A nanobody against a Penicillium HPt domain-containing protein

Target, an HPt domain-containing protein from Penicillium: MAPVDTKRAESAKQGPPKLSDYKEILDESTFEQILEMDDDEEDRDFSKSIVYGFFDQAEVTFKKIQTQIDNKNLDELSALGHFLKGSSATLGLIKVKDGCEKIQNFGAHKDETGLIDQPDTEVCLKAIKKTLDEVKVEYRKVEKLLRRYYGEEVKDEEEKPEEEEEVKEQKKEEKPKEEAKQEAKQDAKEANETKETKEPTKEASK

Starting binder, a nanobody (VHH) of 113 residues: QVQLQESGGGLVQPGGSLRLSCAASGTPISELVIGWYRQAPGKERELVASILFFDRIIYAESVEGRFTISRDNVKNTLYLQMNSLKPEDTAMYYCRDRRTNSWGQGTQVTVSS

Co-folded model of the target and the binder:
Amino acid sequence: MAPVDTKRAESAKQGPPKLSDYKEILDESTFEQILEMDDDEEDRDFSKSIVYGFFDQAEVTFKKIQTQIDNKNLDELSALGHFLKGSSATLGLIKVKDGCEKIQNFGAHKDETGLIDQPDTEVCLKAIKKTLDEVKVEYRKVEKLLRRYYGEEVKDEEEKPEEEEEVKEQKKEEKPKEEAKQEAKQDAKEANETKETKEPTKEASK
Amino acid sequence: QVQLQESGGGLVQPGGSLRLSCAASGTPISELVIGWYRQAPGKERELVASILFFDRIIYAESVEGRFTISRDNVKNTLYLQMNSLKPEDTAMYYCRDRRTNSWGQGTQVTVSS
């Protein structure tokens, strides 16, 4: 008798996307290290928790970057770029990492390579705005890929950037609840460790 | 190659508290996916709490709200604060780094009147 869940059987019959088809946006060898943290290939819950944690962190970080663009705070923009670069590198998200590195460099008054000074704050801010838009596009591509990999059905939203930006802005404003929950857990631990800040991934920097 | 050494286990009455420590060496603890696991007699090892990449923390449902995992990157040490202990928490407690699948030797926690 055929499986009763025909829709899931159809998705499983096509299988998860072949990650080797996405080498331009995902470093397979790096991402395999994440997958190896699962005890069983039939139970990907552990690696899924890591990857979906990145999605939550990225959404919060994108909102923070936009806020600091509005505040013209290049130092914080550089720190945020460095932070998301490290997180992206951990998962092998090639184009997201490279774009975050550019944000880090512009925030440090450098050009996109990090080798040449760019002392003009407004030039750096303009470059960061442009780069953030590009990073979000690449992020949505790899997010869709990885959600499909973990068996989630994902709508194609790449063709509606402006409507998506408004929805994401409202969603990002609601996302502080998730970050506040993690920070509240860390605050509850302050009696134990005051120097461990749970600002995500200072240790994941390149 | 990371080496892990647990300490802080012992005998405690129900409702009591203990703090476990896991000293890591050989690799900065910030680079690990490190957590606490436990094994009661006759049972398989089970996850208690883990710190994942991106500072995400997960807890087993049975300990959420009572246990708190944390780490100290300077001392290179993982902690588990266990409050409101129950007899069901009796087990050998281990720390484990999932990146290298390295385990410590374990520390016994016994919750009994």
């Amino acid at each position: 008798m055929a499986p009763v869940d025909t829709k899931r059987a159809e998705s499983a019959k096509q299988g998860p996307p072949k990650l080797s088809d996405y080498k331009e946006i995902l470093d397979e060898s790096t991402f395999e290290q994440i997958l190896e943290m699962d005890d069983d290939e039939e139970d990907r819950d552990f690696s899924k928790s890591i990857v979906y944690g990145f999605f939550d962190q990225a959404e919060v970080t994108f909102k923070k970057i936009q806020t600091q663009i509005d505040n013209k705070n290049l130092d914080e923009l550089s720190a945020l770029g460095h932070f998301l670069k490290g997180s992206s590198a951990t998962l092998g998200l090639i184009k997201v990492k490279d774009g975050c590195e550019k944000i880090q460099n512009f925030g440090a008054h450098k050009d996109e390579t990090g080798l040449i000074d760019q002392p003009d704050t407004e030039v750096c801010l303009k470059a960061i705005k442009k780069t953030l838009d590009e990073v979000k596009v690449e992020y949505r591509k790899v997010e869709k890929l990885l959600r499909r990999y973990y068996g989630e059905e994902v709508k194609d939203e790449e063709e509606k950037p402006e409507e998506e930006e408004e929805v994401k802005e409202q969603k990002k404003e609601e996302k502080p609840k998730e970050e506040a929950k993690q920070e509240a857990k860390q605050d509850a631990k302050e009696a134990n460790e005051t120097k461990e800040t749970k600002e995500p991934t200072k240790e994941a920097s390149k | 190659q990371v080496q892990l050494q647990e300490s802080g286990g012992g005998l405690v009455q129900p409702g009591g508290s203990l703090r476990l420590s896991c000293a890591a060496s050989g690799t900065p603890i910030s680079e690990l996916v490190i957590g606490w696991y436990r094994q009661a007699p006759g049972k398989e090892r089970e996850l208690v709490a883990s710190i994942l990449f991106f500072d995400r923390i997960i807890y087993a449902e049975s300990v959420e709200g009572r246990f708190t995992i944390s780490r100290d990157n300077v001392k290179n040490t993982l902690y588990l604060q266990m409050n409101s202990l129950k007899p069901e928490d009796t087990a050998m407690y281990y720390c484990r780094d999932r990146r290298t699948n390295s385990w410590g030797q374990g520390t016994q926690v016994t919750v009994s009147s």

Residues are numbered sequentially along each chain, not by an antibody scheme. All structures and binding effects described here were computed, not measured.

The site was largely helical. It comprised nonpolar target residues (I34, M37, F46, I50, F54 and L91), small or polar ones (S49, G53, Q57, S87 and T90), and the acidic loop residues D38 and D39. The starting binder met it with V33 of CDR1, with L52, F53, F54 and R56 of CDR2, and with R96, R98 and R99 of CDR3. This design was the first running best, and each trial was made from the running best and compared with it.

Trial 1. The mutation D55->G removed a CDR2 carboxylate that had no steady contact with the target. With D55->G, the binder was expected to bind about as tightly, and the starting design was kept. The pose shifted, and G55 only grazed E183 and D187 in the target's highly charged tail. The aspartate apparently contributed little in this setting.

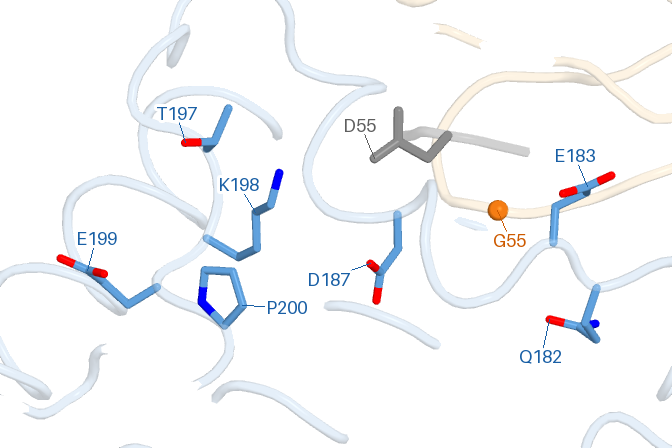
D55->G near target E183 and D187, with the old side chain in gray, the new in orange and target residues in blue. Dashes in these pictures mark polar contacts in a single prediction; the discussion ignores those that don't recur across predictions.

Trial 2. L52->N and R56->E were made together in CDR2. Binder L52 had rested against target F46, S49 and I50, while R56 lay over target G53 and formed a salt bridge with D56. Versus the running best, this variant was predicted to be a much weaker binder, and it was dropped. It could not be placed reliably on the target. An amide in a nonpolar contact and a carboxylate facing an aspartate were both plausible liabilities, but their effects could not be separated.

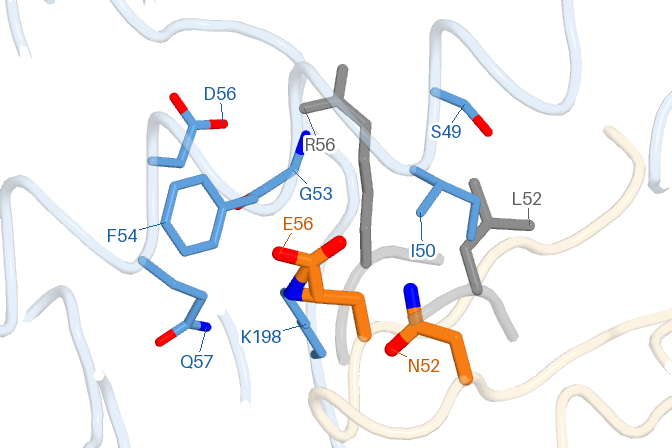
L52->N and R56->E with target S49, I50, G53 and D56.

Trial 3. R56->N replaced the same arginine, the partner of target G53 and D56, with a short neutral amide. Introducing it raised the predicted affinity, and the variant became the running best. In a shifted pose the salt bridge was gone, but N56 stayed against G53 and hydrogen-bonded to its backbone. Glycine leaves a helix backbone accessible, and a compact polar group may have suited that spot better than a long, flexible, charged one.

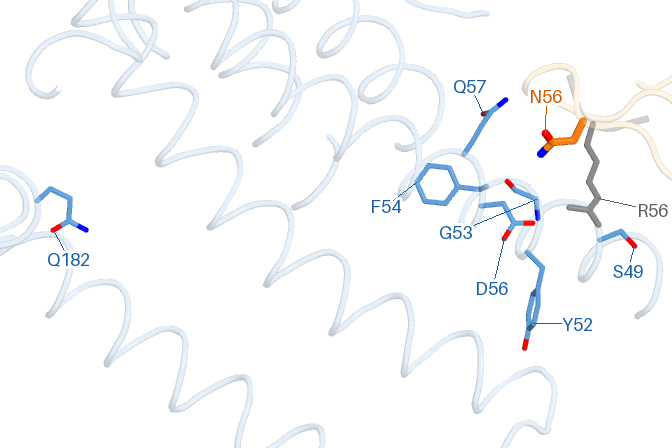
R56->N beside target G53, D56 and Q57.

Trial 4. F53->L was combined with I58->L. Binder F53 had lain among target I34, M37, I50 and T90, and I58, also in CDR2, touched target F46 and S49 in the running best. The variant showed far poorer predicted binding and was set aside. No dependable pose emerged. Both positions stayed hydrophobic, which suggested that size or shape mattered at one or both.

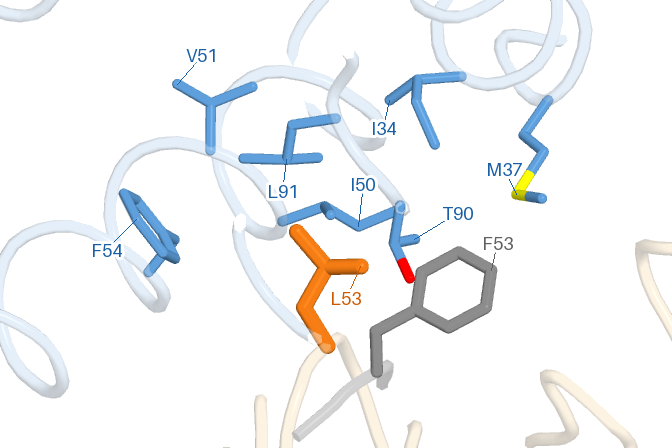
F53->L among target I34, M37, I50 and T90, with the variant laid onto the earlier pose.

Trial 5. S50->E and I58->W enlarged two binder residues that adjoined target F46, with I58 also reaching S49. The computed effect on binding was strongly unfavorable, and neither mutation was kept. The modelled placement was too uncertain to yield contacts. A charge beside the aromatic ring, an indole too bulky for the space, or both could have been responsible.

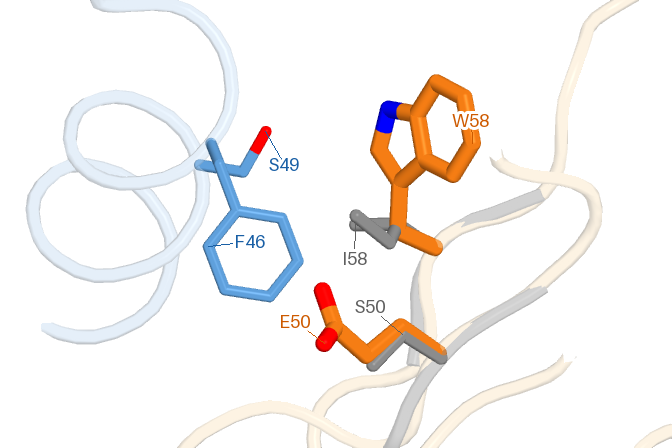
S50->E and I58->W by target F46 and S49, with the variant laid onto the earlier pose.

Trial 6. L52->Y and I58->F put aromatic rings in place of two aliphatic side chains. Both originals had contacted target F46 and S49, and L52 had also met I50. The pair was predicted to be sharply affinity-lowering and was discarded. Again the binder had no trustworthy pose. Rings can pack well against a phenylalanine, but there may have been no room for two more here.

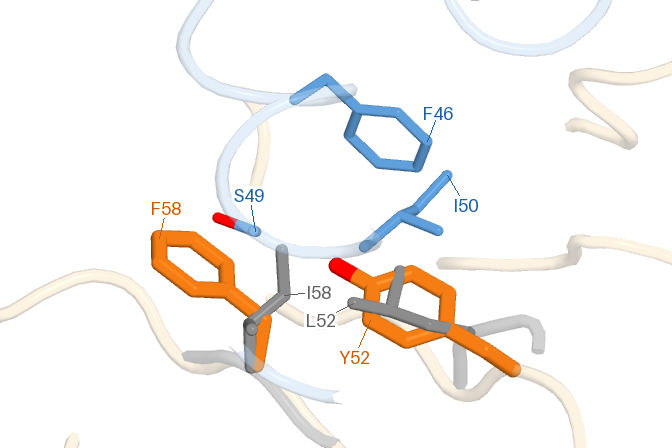
L52->Y and I58->F by target F46, S49 and I50, with the variant laid onto the earlier pose.

Trial 7. F53->L was made alone, removing the ring that touched target I34, M37, I50 and T90. With this mutation, the binder was expected to bind about as tightly, and the running best stood. L53 retained only the contact with I50, but the pose shifted and binder F54 came against I50 too, perhaps compensating. The ring thus seemed dispensable, which pointed to I58->L, alone or in combination, as the difficulty in trial 4.

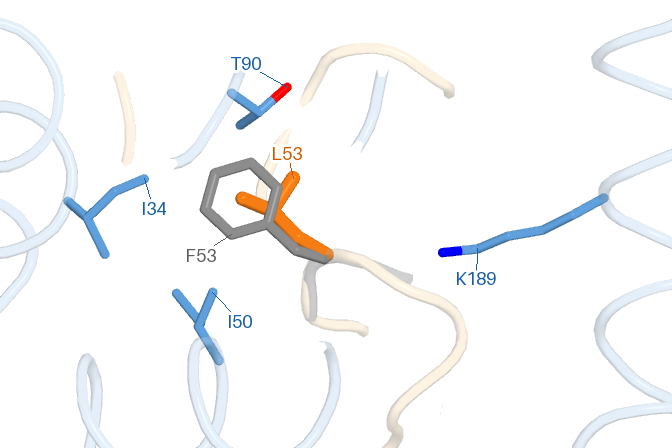
F53->L near target I34, I50 and T90, with the old binder laid onto the new pose.

Trial 8. F53->L was paired with D55->G. In the running best, F53 touched target I34, M37, I50 and T90, and D55 just brushed target Q57. The double variant was predicted to be the stronger binder and became the running best, carrying both mutations along with R56->N. In the shifted pose, L53 contacted I50 and T90, while G55 had no steady partner. Binder F54 gained a contact with I50, and N56 hydrogen-bonded to the backbone of target S49. Neither mutation had helped singly, although D55->G had been tested only in the starting design. Glycine's backbone freedom may have allowed the loop to settle around the smaller leucine.

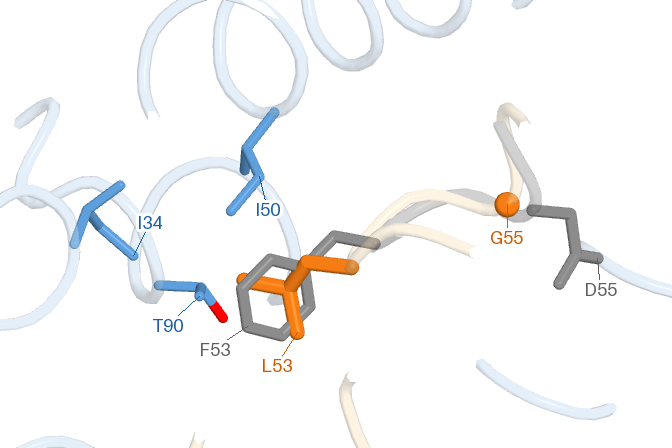
F53->L and D55->G with target I34, I50 and T90, the old binder laid onto the new pose.

Trial 9. R98->H altered CDR3. The binder's arginine had lain against target M37 and F46, hydrogen-bonded to the M37 backbone and formed a salt bridge with D39. Introducing histidine left the predicted affinity about the same, and the mutation was not adopted. The pose shifted, and H98 preserved the packing and the hydrogen bond but not the salt bridge. That ion pair was probably not essential, perhaps because binder R96 also paired with D39.

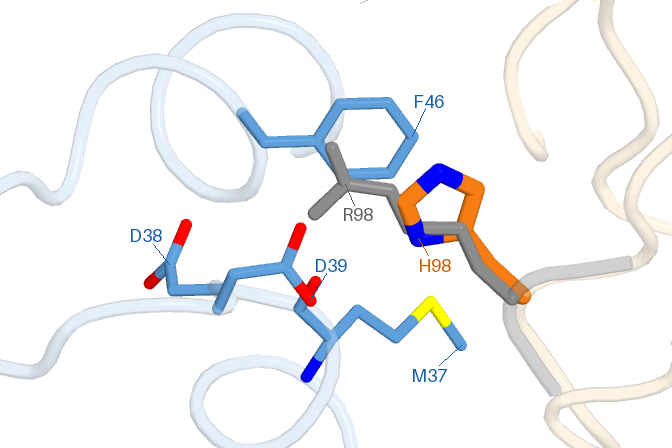
R98->H beside target M37, D38, D39 and F46.

Trial 10. N56->L exchanged the amide that bonded to the target S49 backbone for a nonpolar group of similar size. The variant showed poorer predicted binding and was not kept. L56 leaned on target G53 and Q57 but could not make the hydrogen bond. As the pose shifted, binder S50 and I58 parted from target F46, and binder F54 lost its packing against Q57. The asparagine may therefore have helped to position the whole loop.

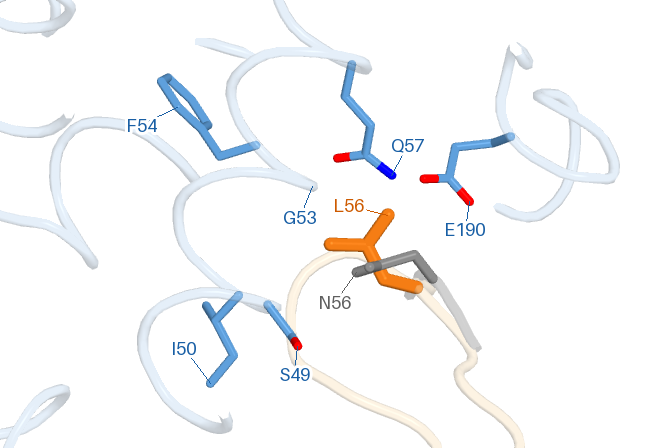
N56->L near target S49, G53 and Q57, with the old binder laid onto the new pose.

Trial 11. D97->E lengthened an acidic CDR3 residue that had no steady target contact. The computed effect on binding was essentially null, and D97 was retained. Although the pose shifted, E97 found no lasting partner either. An extra methylene with the same charge presumably mattered little away from the contact surface.

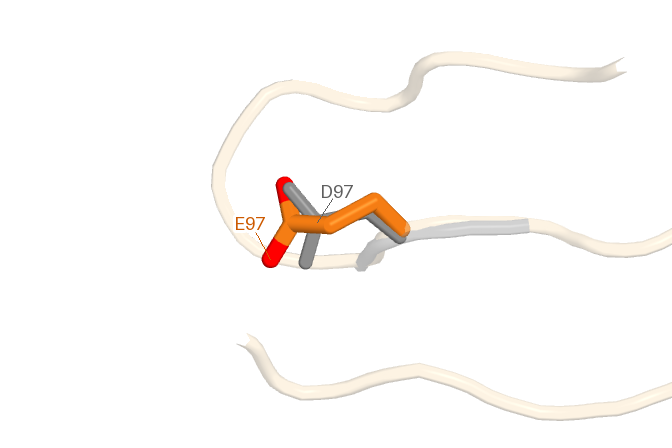
D97->E, with the old binder laid onto the new pose and no target residue close enough to be drawn.

Trial 12. F54->L was made together with N56->L. Binder F54 had reached target I50, F54, Q57, S87, T90 and L91, and N56 had bonded to the target S49 backbone. The pair was predicted to be strongly affinity-lowering and was rejected. L54 still touched target F54, S87, T90 and L91 and made a backbone hydrogen bond to Q57, but its packing against I50 and Q57 was gone. L56 met I50, G53 and Q57, and binder S50 and I58 again left F46 in a shifted pose. The loss exceeded that from N56->L alone, suggesting that leucine filled this broad pocket less well than phenylalanine.

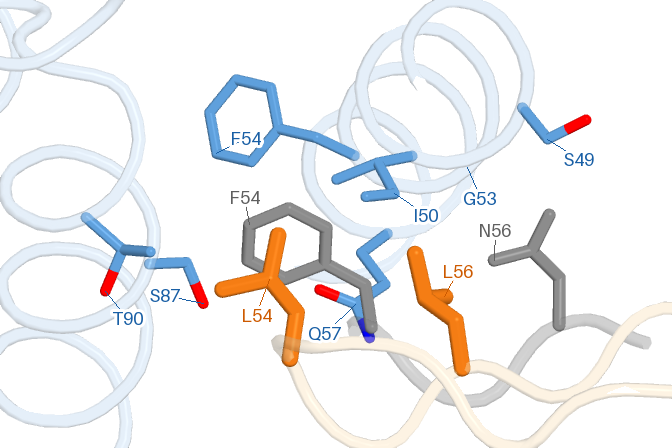
F54->L and N56->L among target I50, G53, F54, Q57, S87 and T90.

Trial 13. S50->K replaced the small binder residue that sat against target F46. With S50->K, the binder was expected to bind far less tightly, and serine stayed. The variant could not be positioned with any certainty. Together with trial 5, which had included glutamate here, this suggested that a long side chain of either charge was hard to accommodate beside the ring.

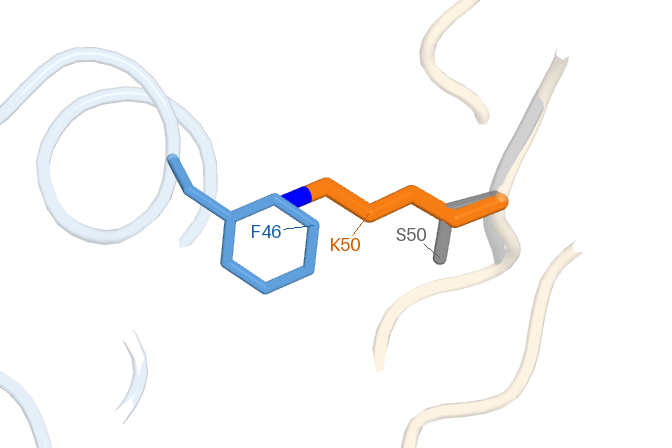
S50->K next to target F46, with the variant laid onto the earlier pose.

Trial 14. L52->K and L53->Q made two adjacent binder leucines polar. L52 had contacted target F46, S49 and I50, and L53 had contacted I50 and T90. Versus the running best, the variant was predicted to be a much weaker binder, and it went no further. No reliable complex was obtained. Covering I50 with charged and polar groups would probably have cost hydration with little in return, though neither mutation was tested alone.

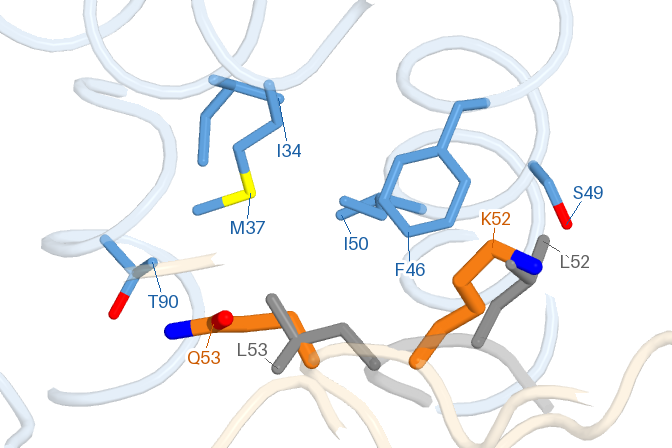
L52->K and L53->Q with target F46, S49, I50 and T90.

Trial 15. L52->I substituted an isomer for the binder leucine lying on target F46, S49 and I50. Introducing it greatly lowered the predicted affinity, so leucine remained. I52 touched the same residues, and its own contacts did not explain the result. The pose shifted, however, and binder N56 lost its hydrogen bond to the S49 backbone. Branching at the beta carbon may have disturbed the seating of the loop.

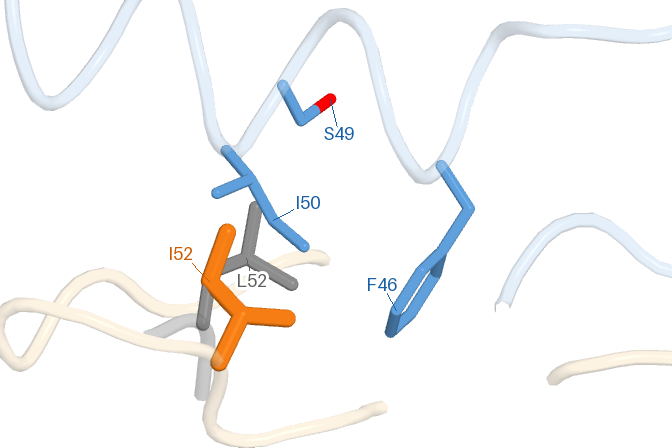
L52->I against target F46, S49 and I50.

Trial 16. I58->L made the reverse exchange at a binder residue that touched target F46. The variant showed far poorer predicted binding and was not carried forward. The binder adopted a different pose, with L58 against target F83. Isoleucine's particular shape seemed to support the original arrangement, in agreement with trials 4 and 7.

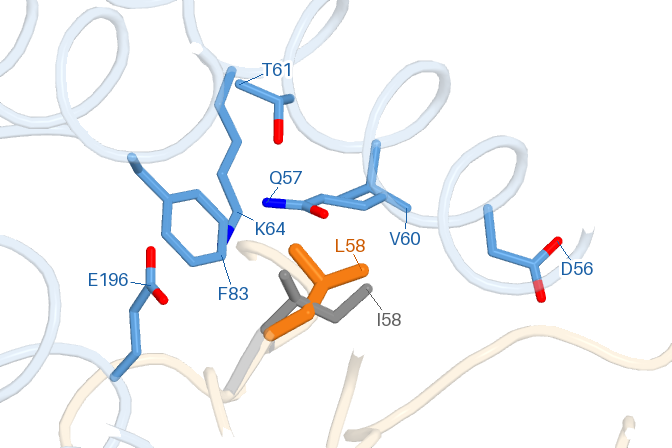
I58->L near target F83, with the old binder laid onto the new pose.

Trial 17. N56->Y was combined with I58->K. Binder N56 had bonded to the target S49 backbone, and I58 had lain against target F46. The computed effect on binding was strongly unfavorable, and the running best was unchanged. In a shifted pose, Y56 rested on target G53 and hydrogen-bonded to D56, while K58 formed a salt bridge with D45 and both touched and hydrogen-bonded to S49. These exposed polar interactions apparently did not repay the loss of the original contacts, though the blame could not be assigned to either mutation.

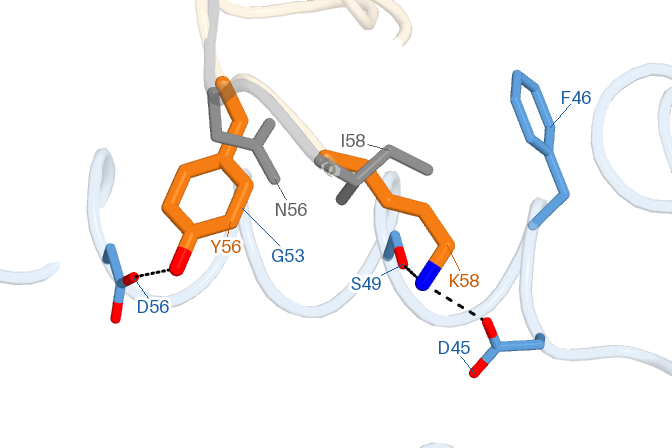
N56->Y and I58->K with target D45, F46, S49, G53 and D56.

The best design overall was that of trial 8, carrying F53->L, D55->G and R56->N. It was predicted to bind far better than the starting design, and its interface was modelled with confidence.

Final binder: QVQLQESGGGLVQPGGSLRLSCAASGTPISELVIGWYRQAPGKERELVASILLFGNIIYAESVEGRFTISRDNVKNTLYLQMNSLKPEDTAMYYCRDRRTNSWGQGTQVTVSS

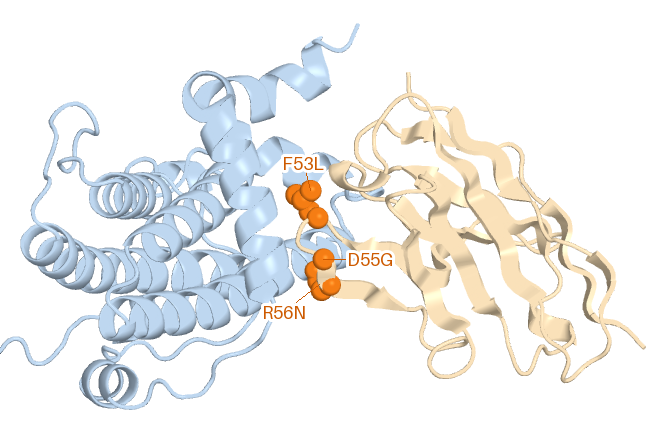
The final complex, with the target in pale blue, the binder in pale orange and the side chains that differ from the start as orange spheres.

The predictions favored a closely fitted, mostly nonpolar CDR2 over target F46 and I50. Around F46 they preferred a small serine at binder position 50, leucine at 52 and isoleucine at 58. Phenylalanine at binder position 54 appeared best suited to the pocket formed by target I50, F54, Q57, S87, T90 and L91. Position 53 accepted phenylalanine or leucine, with leucine favored when accompanied by glycine at 55. Position 56 did best with a short amide able to hydrogen-bond to the target's helix backbone.

Binder V33, R98 and R99 covered target M37, and R96 and R98 paired with D39. Of these, only R98 was varied, and histidine served about equally well. The predictions disfavored leucine at 56, variants bringing charge or bulk to 50, 52 or 58, and even the exchange of leucine and isoleucine at 52 or 58. In these models, side-chain shape and contact with the target backbone appeared to matter more than salt bridges.